Client: The target is a VOC domain-containing protein from the Terrabacteria group: MENKFELAHLGINTPDPESALELAKLLSLVFNLNPRHGQKSEFAGEYFECMKSPFLGENGHIAMRTPDLDAAVEELRGKGFAFKMETAAYTEDGKLKNIYLDDEFGGFAIHIMRG

The starting minibinder is: SFFLSLLRRLTPVAERIKAGEDLPEQRRELDDMQRELDEAEAQGGIARNQFFIGNILIALVQALLERAERQQAQQ

Computed backbone of the complex, before any changes:
């Protein structure tokens, strides 16, 4: 059985909150997007997440979403992928919400999120 | 930092290009920014990811400029 994966967003590392804000403003200006303030990031529309400090991935990260994250994790394990279990995030009711693959690809980390 | 200053310089250039204002000046500004980015990389004064992202952003604004120049040439 194959789980459906869709691209959710692209995370871009910046060195500090001021750079994250300015990058989100520039991308919003170029692509006519709505900027939005987040706790860890500044957003340009729904697709660009500008990180207020560097996180996993040299350049940033790619977020893939899937409706049944637990099943998708097991499918990817079956294909030989490992996960950074220390990155696992959970909803308030204890469901896995987000987790990173163990390796980086082309300078990007990849995480998979429920949705 | 150099990266922050680049971002802050690019925004008003993009604003002026979208307004169709002073396109030759915006082209010179973008050329200057590209040269400065390349010099910062050569001197080790910018992180690899910042250099990578900086190049992408300058290219995006250059593409915006090229479109604006074509539109003015068609008037």
């Amino acid at each position: 059985m194959e789980n459906k994966f869709e691209l959710a967003h692209l995370g871009i590392n910046t060195p500090d909150p001021e750079s994250a804000l300015e990058l989100a403003k520039l991308l919003s200006l170029v692509f006519n997007l709505n900027p939005r303030h987040g706790q860890k990031s500044e957003f340009a529309g729904e697709y660009f997440e500008c990180m207020k400090s560097p996180f996993l991935g040299e350049n940033g990260h790619i977020a893939m979403r899937t409706p049944d994250l637990d099943a998708a994790v097991e499918e990817l394990r079956g294909k030989g992928f490992a996960f950074k279990m220390e990155t696992a995030a959970y909803t308030e009711d204890g469901k896995l919400k987000n987790i990173y693959l163990d390796d980086e690809f082309g300078g990007f980390a990849i995480h998979i999120m429920r949705g | 930092s150099f990266f922050l200053s680049l971002l802050r310089r690019l925004t008003p250039v993009a604003e002026r290009i979208k307004a169709g204002e002073d396109l030759p000046e915006q082209r010179r500004e973008l050329d200057d920014m590209q040269r400065e980015l390349d010099e910062a990389e050569a001197q080790g004064g910018i992180a690899r990811n910042q250099f990578f992202i900086g190049n992408i952003l300058i290219a995006l604004v250059q593409a915006l400029l090229e479109r604006a120049e074509r539109q003015q040439a068609q008037q």

Consultant: All structures and outcomes here are computed predictions, untested by experiment.

Client: Assess whether p.Ala14Asp/p.Phe52Met damages binding.

Consultant: It does; predicted binding suffers greatly. Binder Ala14 rests against target Leu29, and binder Phe52 against target Asn59, but the variant cannot be placed reliably. Charge beside a leucine may be costly, though either edit could be responsible. The starting design remains the template.

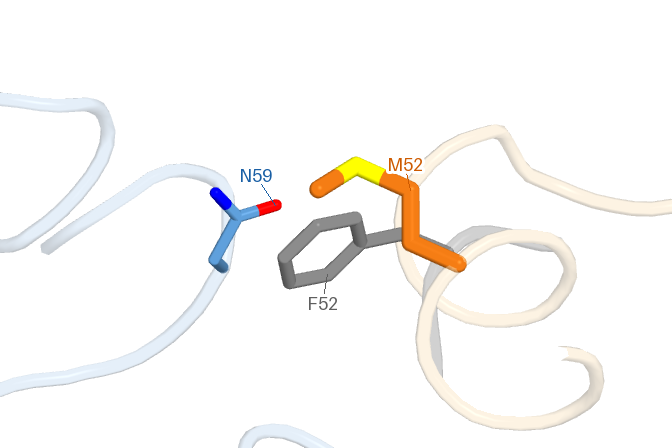
p.Phe52Met beside target Asn59, with the old side chain gray, the new orange and the target blue. Here and below, any dashes link polar atoms that lie close in one sampled model; the text follows the consensus of the predictions, so the two can differ.

Client: p.Arg8Lys/p.Leu10Glu/p.Phe52His would impair recognition. True?

Consultant: True, predicted recognition is impaired. The original residues meet target Glu22, Leu26 and Asn59 respectively; the variant's position is uncertain. Lysine preserves the charge, so the lost hydrophobic surface at 10 and 52 is the likelier cause.

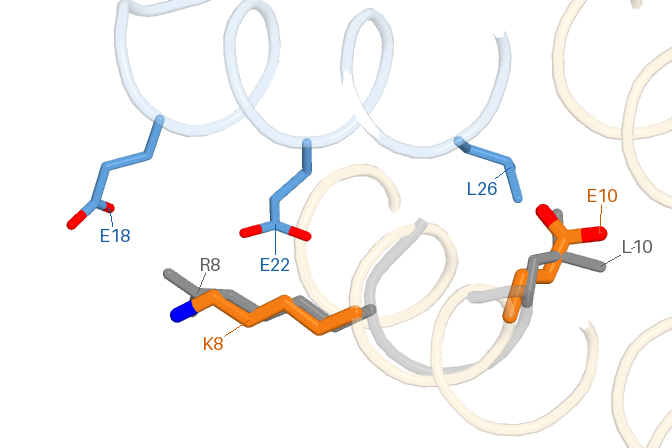
p.Arg8Lys and p.Leu10Glu with target Glu18, Glu22 and Leu26.

Client: Would p.Pro12Ala/p.Ala47Pro be a stronger or weaker candidate?

Consultant: Stronger, by prediction, and it becomes the template. Neither position holds a lasting contact, but binder Thr11 gains a hydrogen bond to target Glu22, while binder Phe3 leaves target Ser19. Removing proline from helix 1 and adding one to a loop may steady the fold.

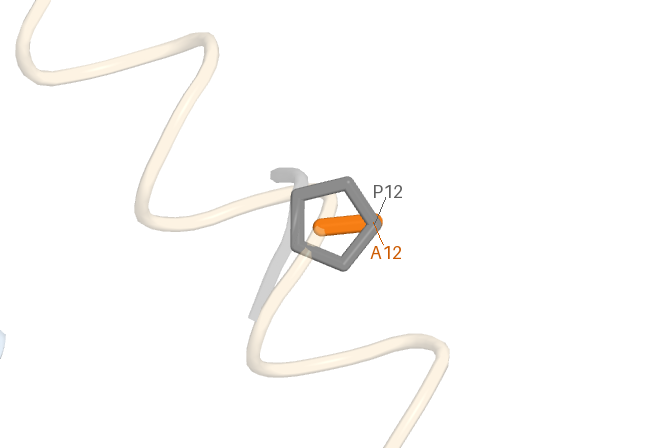
p.Pro12Ala, with no target residue close enough to show.

Client: Describe the binding consequence of p.Leu64Ala.

Consultant: Negligible, as modelled, so the template stays. Neither side chain engages the target. Binder Glu15 and Lys18 release target Leu29 and binder Phe3 regains target Ser19, with little net effect.

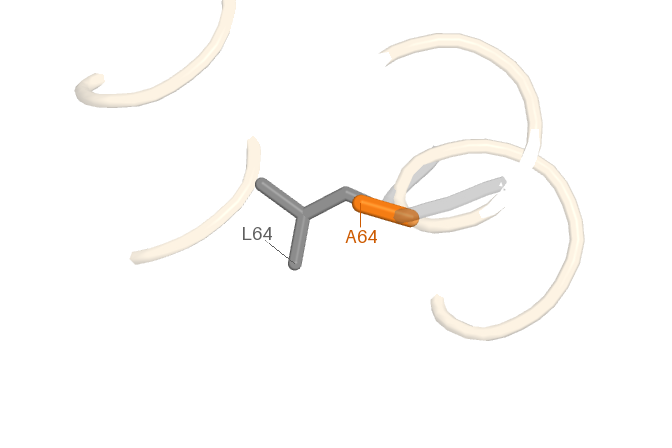
p.Leu64Ala, with no target residue nearby.

Client: Does p.Arg67Gln damage binding?

Consultant: It doesn't; predicted binding improves greatly, making this the template. Position 67, in helix 3, has no persistent target contact before or after, so the contacts don't explain the gain.

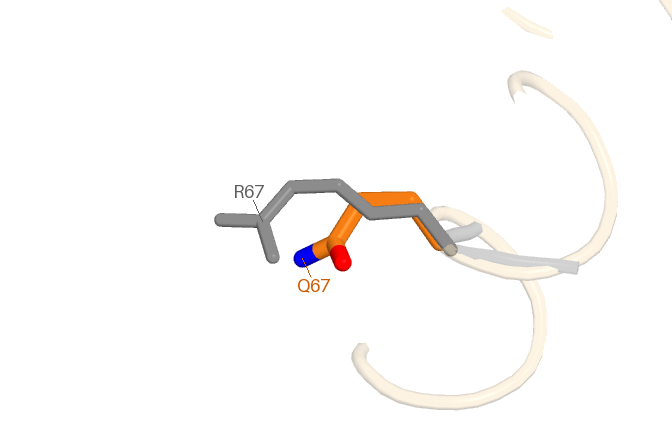
p.Arg67Gln, with no target residue in range.

Client: p.Gln50His would impair recognition. True?

Consultant: True, severely, in the prediction. Binder Gln50 only grazes target Pro15, whereas histidine presses against it, and binder Leu60 loses target Val30. The rigid ring may shift helix 3.

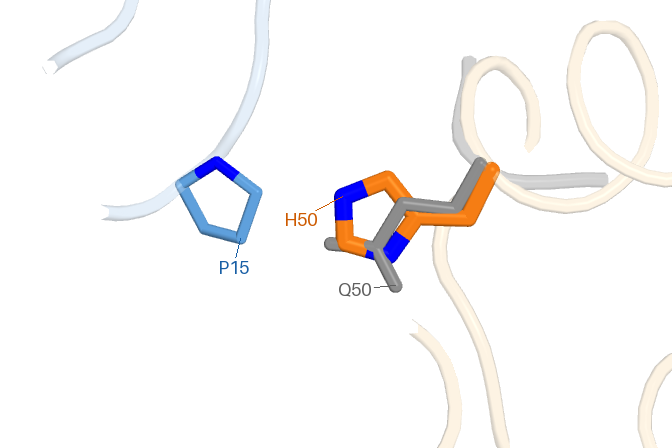
p.Gln50His beside target Pro15.

Client: Is p.Leu4Phe/p.Leu7Asn/p.Leu60Val stronger or weaker?

Consultant: Much weaker, the prediction suggests. Phe4 adds target Glu22 to its Glu18 contact, and Val60 retains target Val30 and Phe31. Asn7 loses target Ser19 and puts a polar amide against target Leu23, a plausible cause, though not isolated.

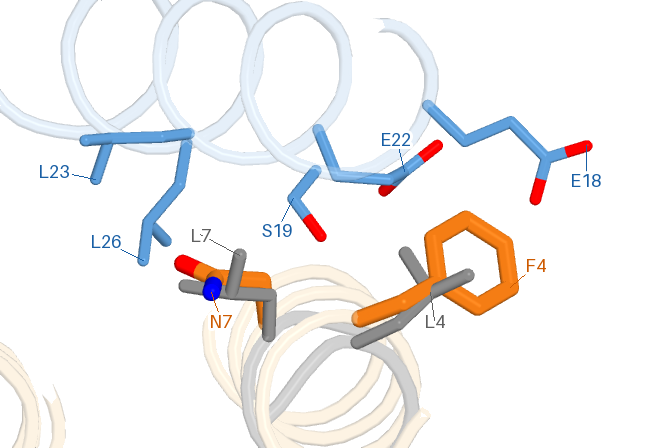
p.Leu7Asn and p.Leu4Phe with target Glu18, Ser19, Glu22, Leu23 and Leu26.

Client: What is the consequence of p.Gly45Asn?

Consultant: None, or nearly, as predicted. This binder loop position makes no regular target contact with either residue. The template is unchanged.

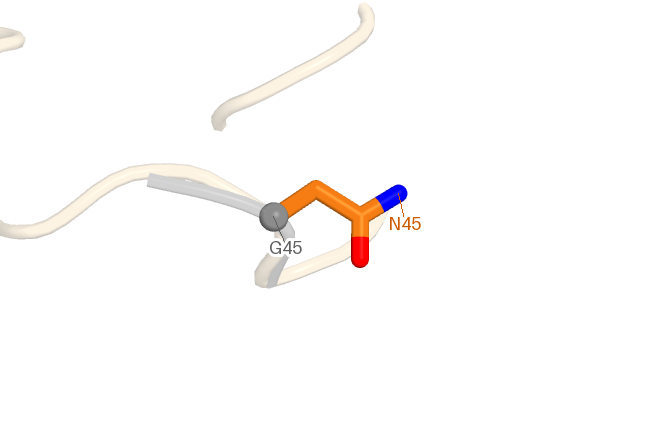
p.Gly45Asn, with no target residue nearby.

Client: Assess whether p.Gln50Asp/p.Ala63Ile damages binding.

Consultant: It does; modelled binding falls steeply. Asp50 loses the faint touch on target Pro15, and position 63 stays out of contact. Binder Asn49 trades target Glu58 and Asn59 for a hydrogen bond to the target's Asn13 backbone, and binder Phe52 leaves target Asn59. Helix 3 apparently slips from that loop.

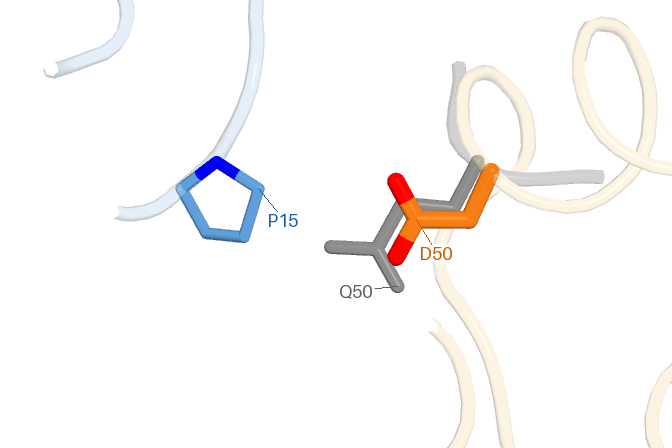
p.Gln50Asp near target Pro15.

Client: p.Arg8Gly would impair recognition. True?

Consultant: True, predicted recognition declines. Binder Arg8 lies along target Glu22, which glycine hardly reaches, although binder Leu4 now does. Losing a complementary charge and loosening the helix could both contribute.

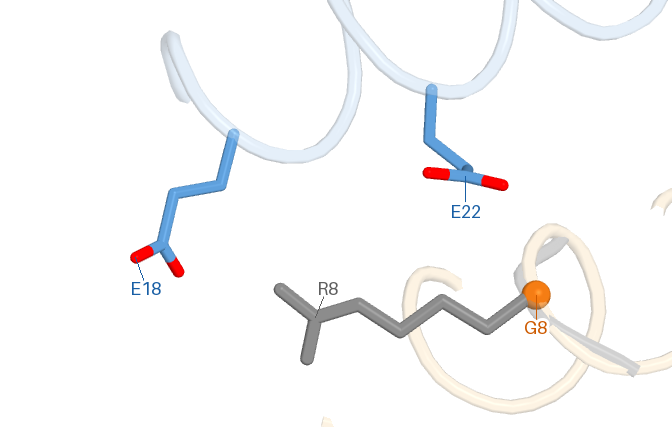
p.Arg8Gly with target Glu18 and Glu22.

Client: Would p.Phe3Glu/p.Lys18Ala/p.Leu60Ala be stronger or weaker?

Consultant: Far weaker, by prediction, with no dependable bound arrangement. In the template, Phe3 covers target Pro15, Lys18 hydrogen-bonds to target Asn32 and the Leu29 backbone, and Leu60 meets target Val30 and Phe31. Stripping these together probably removes too much grip.

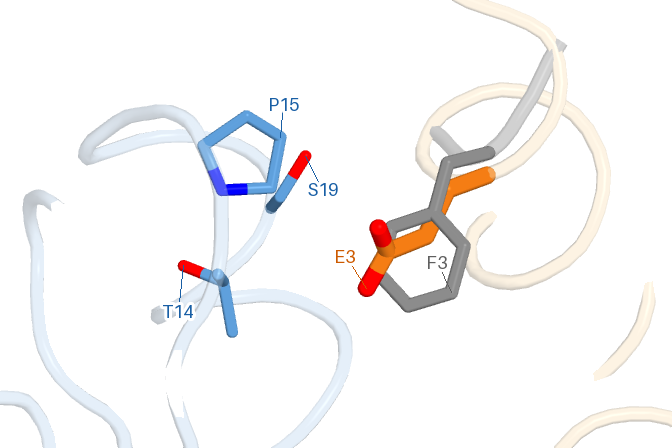
p.Phe3Glu with target Thr14, Pro15 and Ser19.

Client: Describe the consequence of p.Phe52Ala/p.Leu57Ile.

Consultant: Decline, and a large predicted one. Ile57 preserves leucine's contacts with target Leu23 and Leu26. Phe52 spans target Asn59 and Phe108, whereas alanine just brushes Asn59. The missing ring seems the likelier cause, though isoleucine may also fit poorly.

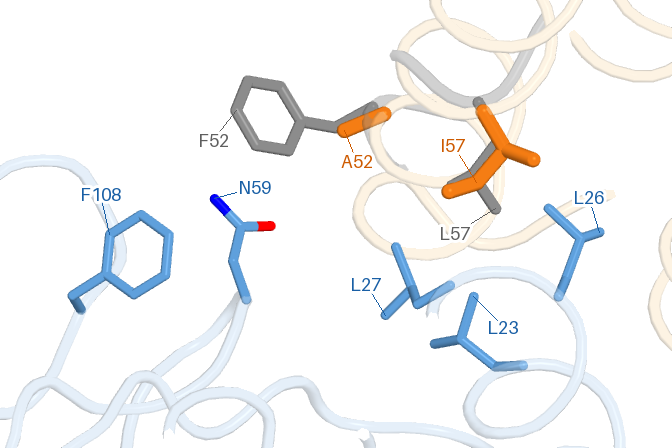
p.Leu57Ile and p.Phe52Ala with target Leu23, Leu26, Leu27, Asn59 and Phe108.

Client: Does p.Thr11Leu damage binding?

Consultant: It doesn't; predicted binding is stable, and the template stays. Leucine exchanges the hydrogen bond to target Glu22 for contacts with target Lys25, Leu26 and Leu29, while binder Ala14 loses Leu29. The trade looks even.

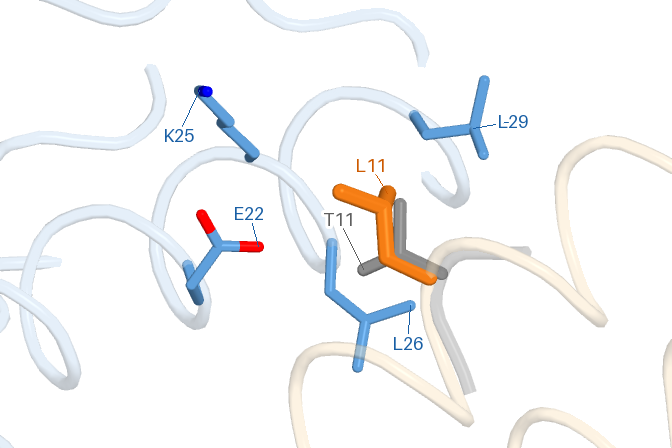
p.Thr11Leu with target Glu22, Lys25, Leu26 and Leu29.

Client: p.Phe52Tyr would impair recognition. True?

Consultant: True, modelled recognition suffers. Tyrosine loses target Phe108 and scarcely reaches target Asn59, and binder Asn49 and Leu60 lose target Glu58 and Val30. Its hydroxyl may not fit, suggesting that an aromatic ring alone is insufficient.

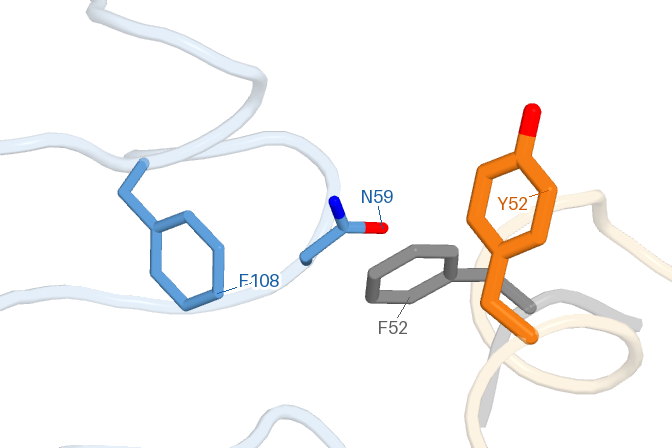
p.Phe52Tyr with target Asn59 and Phe108.

Client: Is p.Gly54Ser/p.Leu60Ile/p.Leu64Ala stronger or weaker?

Consultant: Stronger, the prediction suggests, and it becomes the template. Ile60 keeps target Phe31 but drops Val30; positions 54 and 64 remain out of contact. Binder Phe3 gains target Thr14 and Ser19, and binder Leu4 gains target Glu22, while target Leu29 and Phe108 lose binder Lys18 and Phe52. Since p.Leu64Ala alone was neutral earlier, the other edits may matter more.

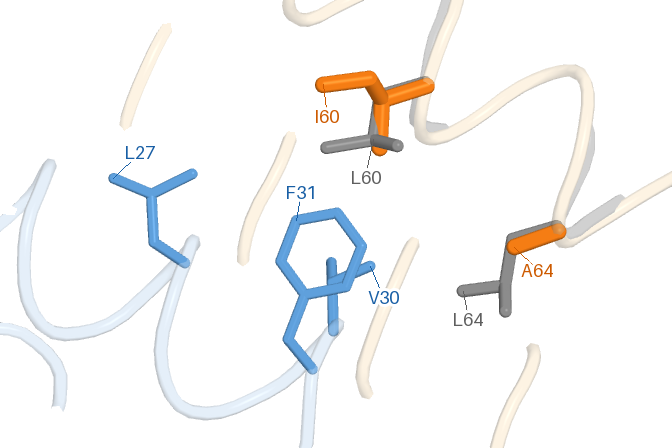
p.Leu60Ile and p.Leu64Ala with target Leu27, Val30 and Phe31.

Client: What is the consequence of p.Leu4Ala/p.Ile53Leu?

Consultant: Decline, predicted to be steep. Ala4 keeps target Glu18 but loses Glu22, and Leu53 only skims target Ile12, where isoleucine sat firmly. Binder Thr11's hydrogen bond and binder Arg48's salt bridge to target Glu58 disappear. Both helices seem to loosen.

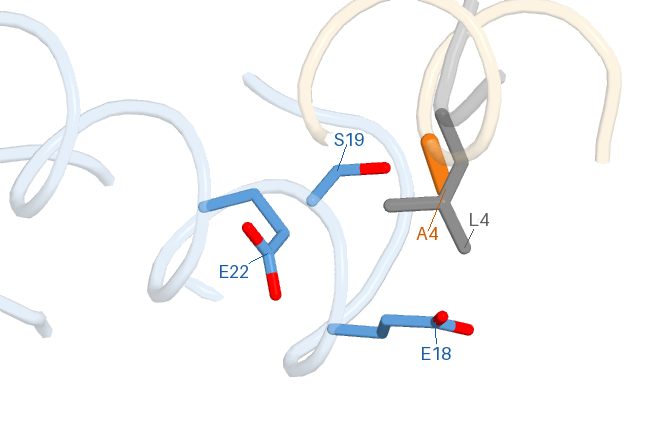
p.Leu4Ala with target Glu18, Ser19 and Glu22.

Client: Assess whether p.Leu57His/p.Ile60Leu damages binding.

Consultant: It does; predicted binding suffers heavily. Leu60, which earlier templates tolerated, regains target Val30. His57 keeps target Leu23 and Leu26 and adds Leu27, but burying a polar ring among leucines is probably costly.

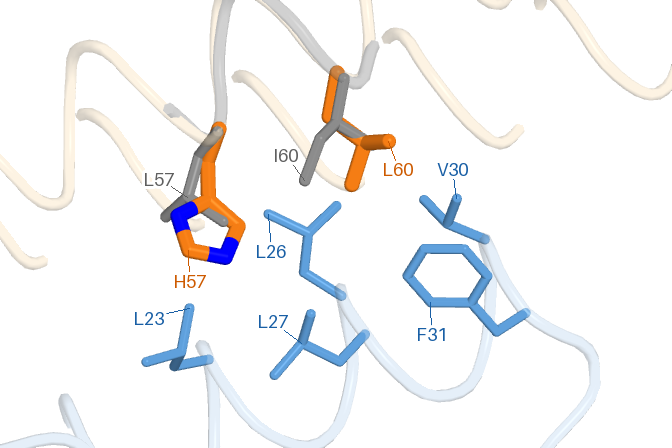
p.Leu57His and p.Ile60Leu with target Leu23, Leu26, Leu27, Val30 and Phe31.

Client: p.Leu4Ala alone would impair recognition. True?

Consultant: True, and sharply, as modelled. Alanine again keeps target Glu18 but loses Glu22, and binder Thr11's hydrogen bond breaks. Leucine's bulk probably helps seat helix 1. This edit could account for the earlier paired decline, leaving p.Ile53Leu unresolved.

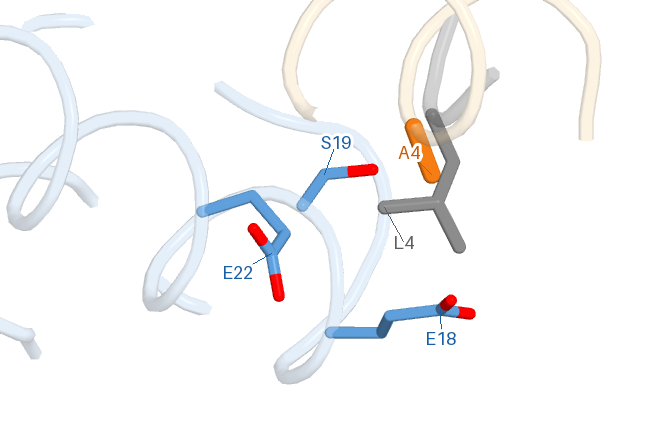
p.Leu4Ala with target Glu18, Ser19 and Glu22.

Client: Which design is best overall?

Consultant: The template carrying p.Pro12Ala/p.Ala47Pro/p.Gly54Ser/p.Leu60Ile/p.Leu64Ala/p.Arg67Gln, predicted to bind far better than the start, with a confidently modelled interface: SFFLSLLRRLTAVAERIKAGEDLPEQRRELDDMQRELDEAEAQGGIPRNQFFISNILIAIVQAALEQAERQQAQQ

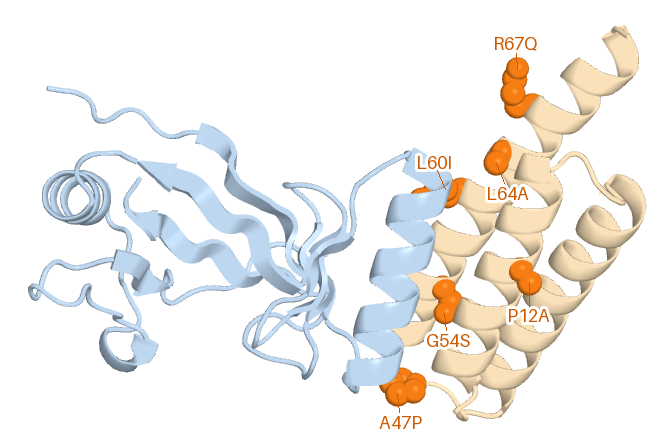
The final complex, with the target pale blue, the binder pale orange and changed side chains as orange spheres.

Client: What does this target want from a binder?

Consultant: The predictions favor hydrophobic side chains along two binder helices. On helix 1, Phe3 covers target Pro15, Leu4 spans target Glu18 and Glu22, and Leu7, Leu10 and Ala14 meet target Leu23, Leu26 and Leu29. Arg8 complements target Glu22, while position 11 accepts threonine or leucine.

On helix 3, they favor Phe52 against target Asn59, Ile53 against target Ile12, Leu57 against target Leu23 and Leu26, and isoleucine or leucine at 60 against target Phe31, with Arg48 pairing with target Glu58. Glutamine is favored at 50 and, outside the interface, at 67.

They disfavor alanine at binder position 4, glycine at 8, histidine at 50 and tyrosine at 52. Polar or charged residues facing the target's leucines also look unfavorable, though that evidence comes only from combined edits.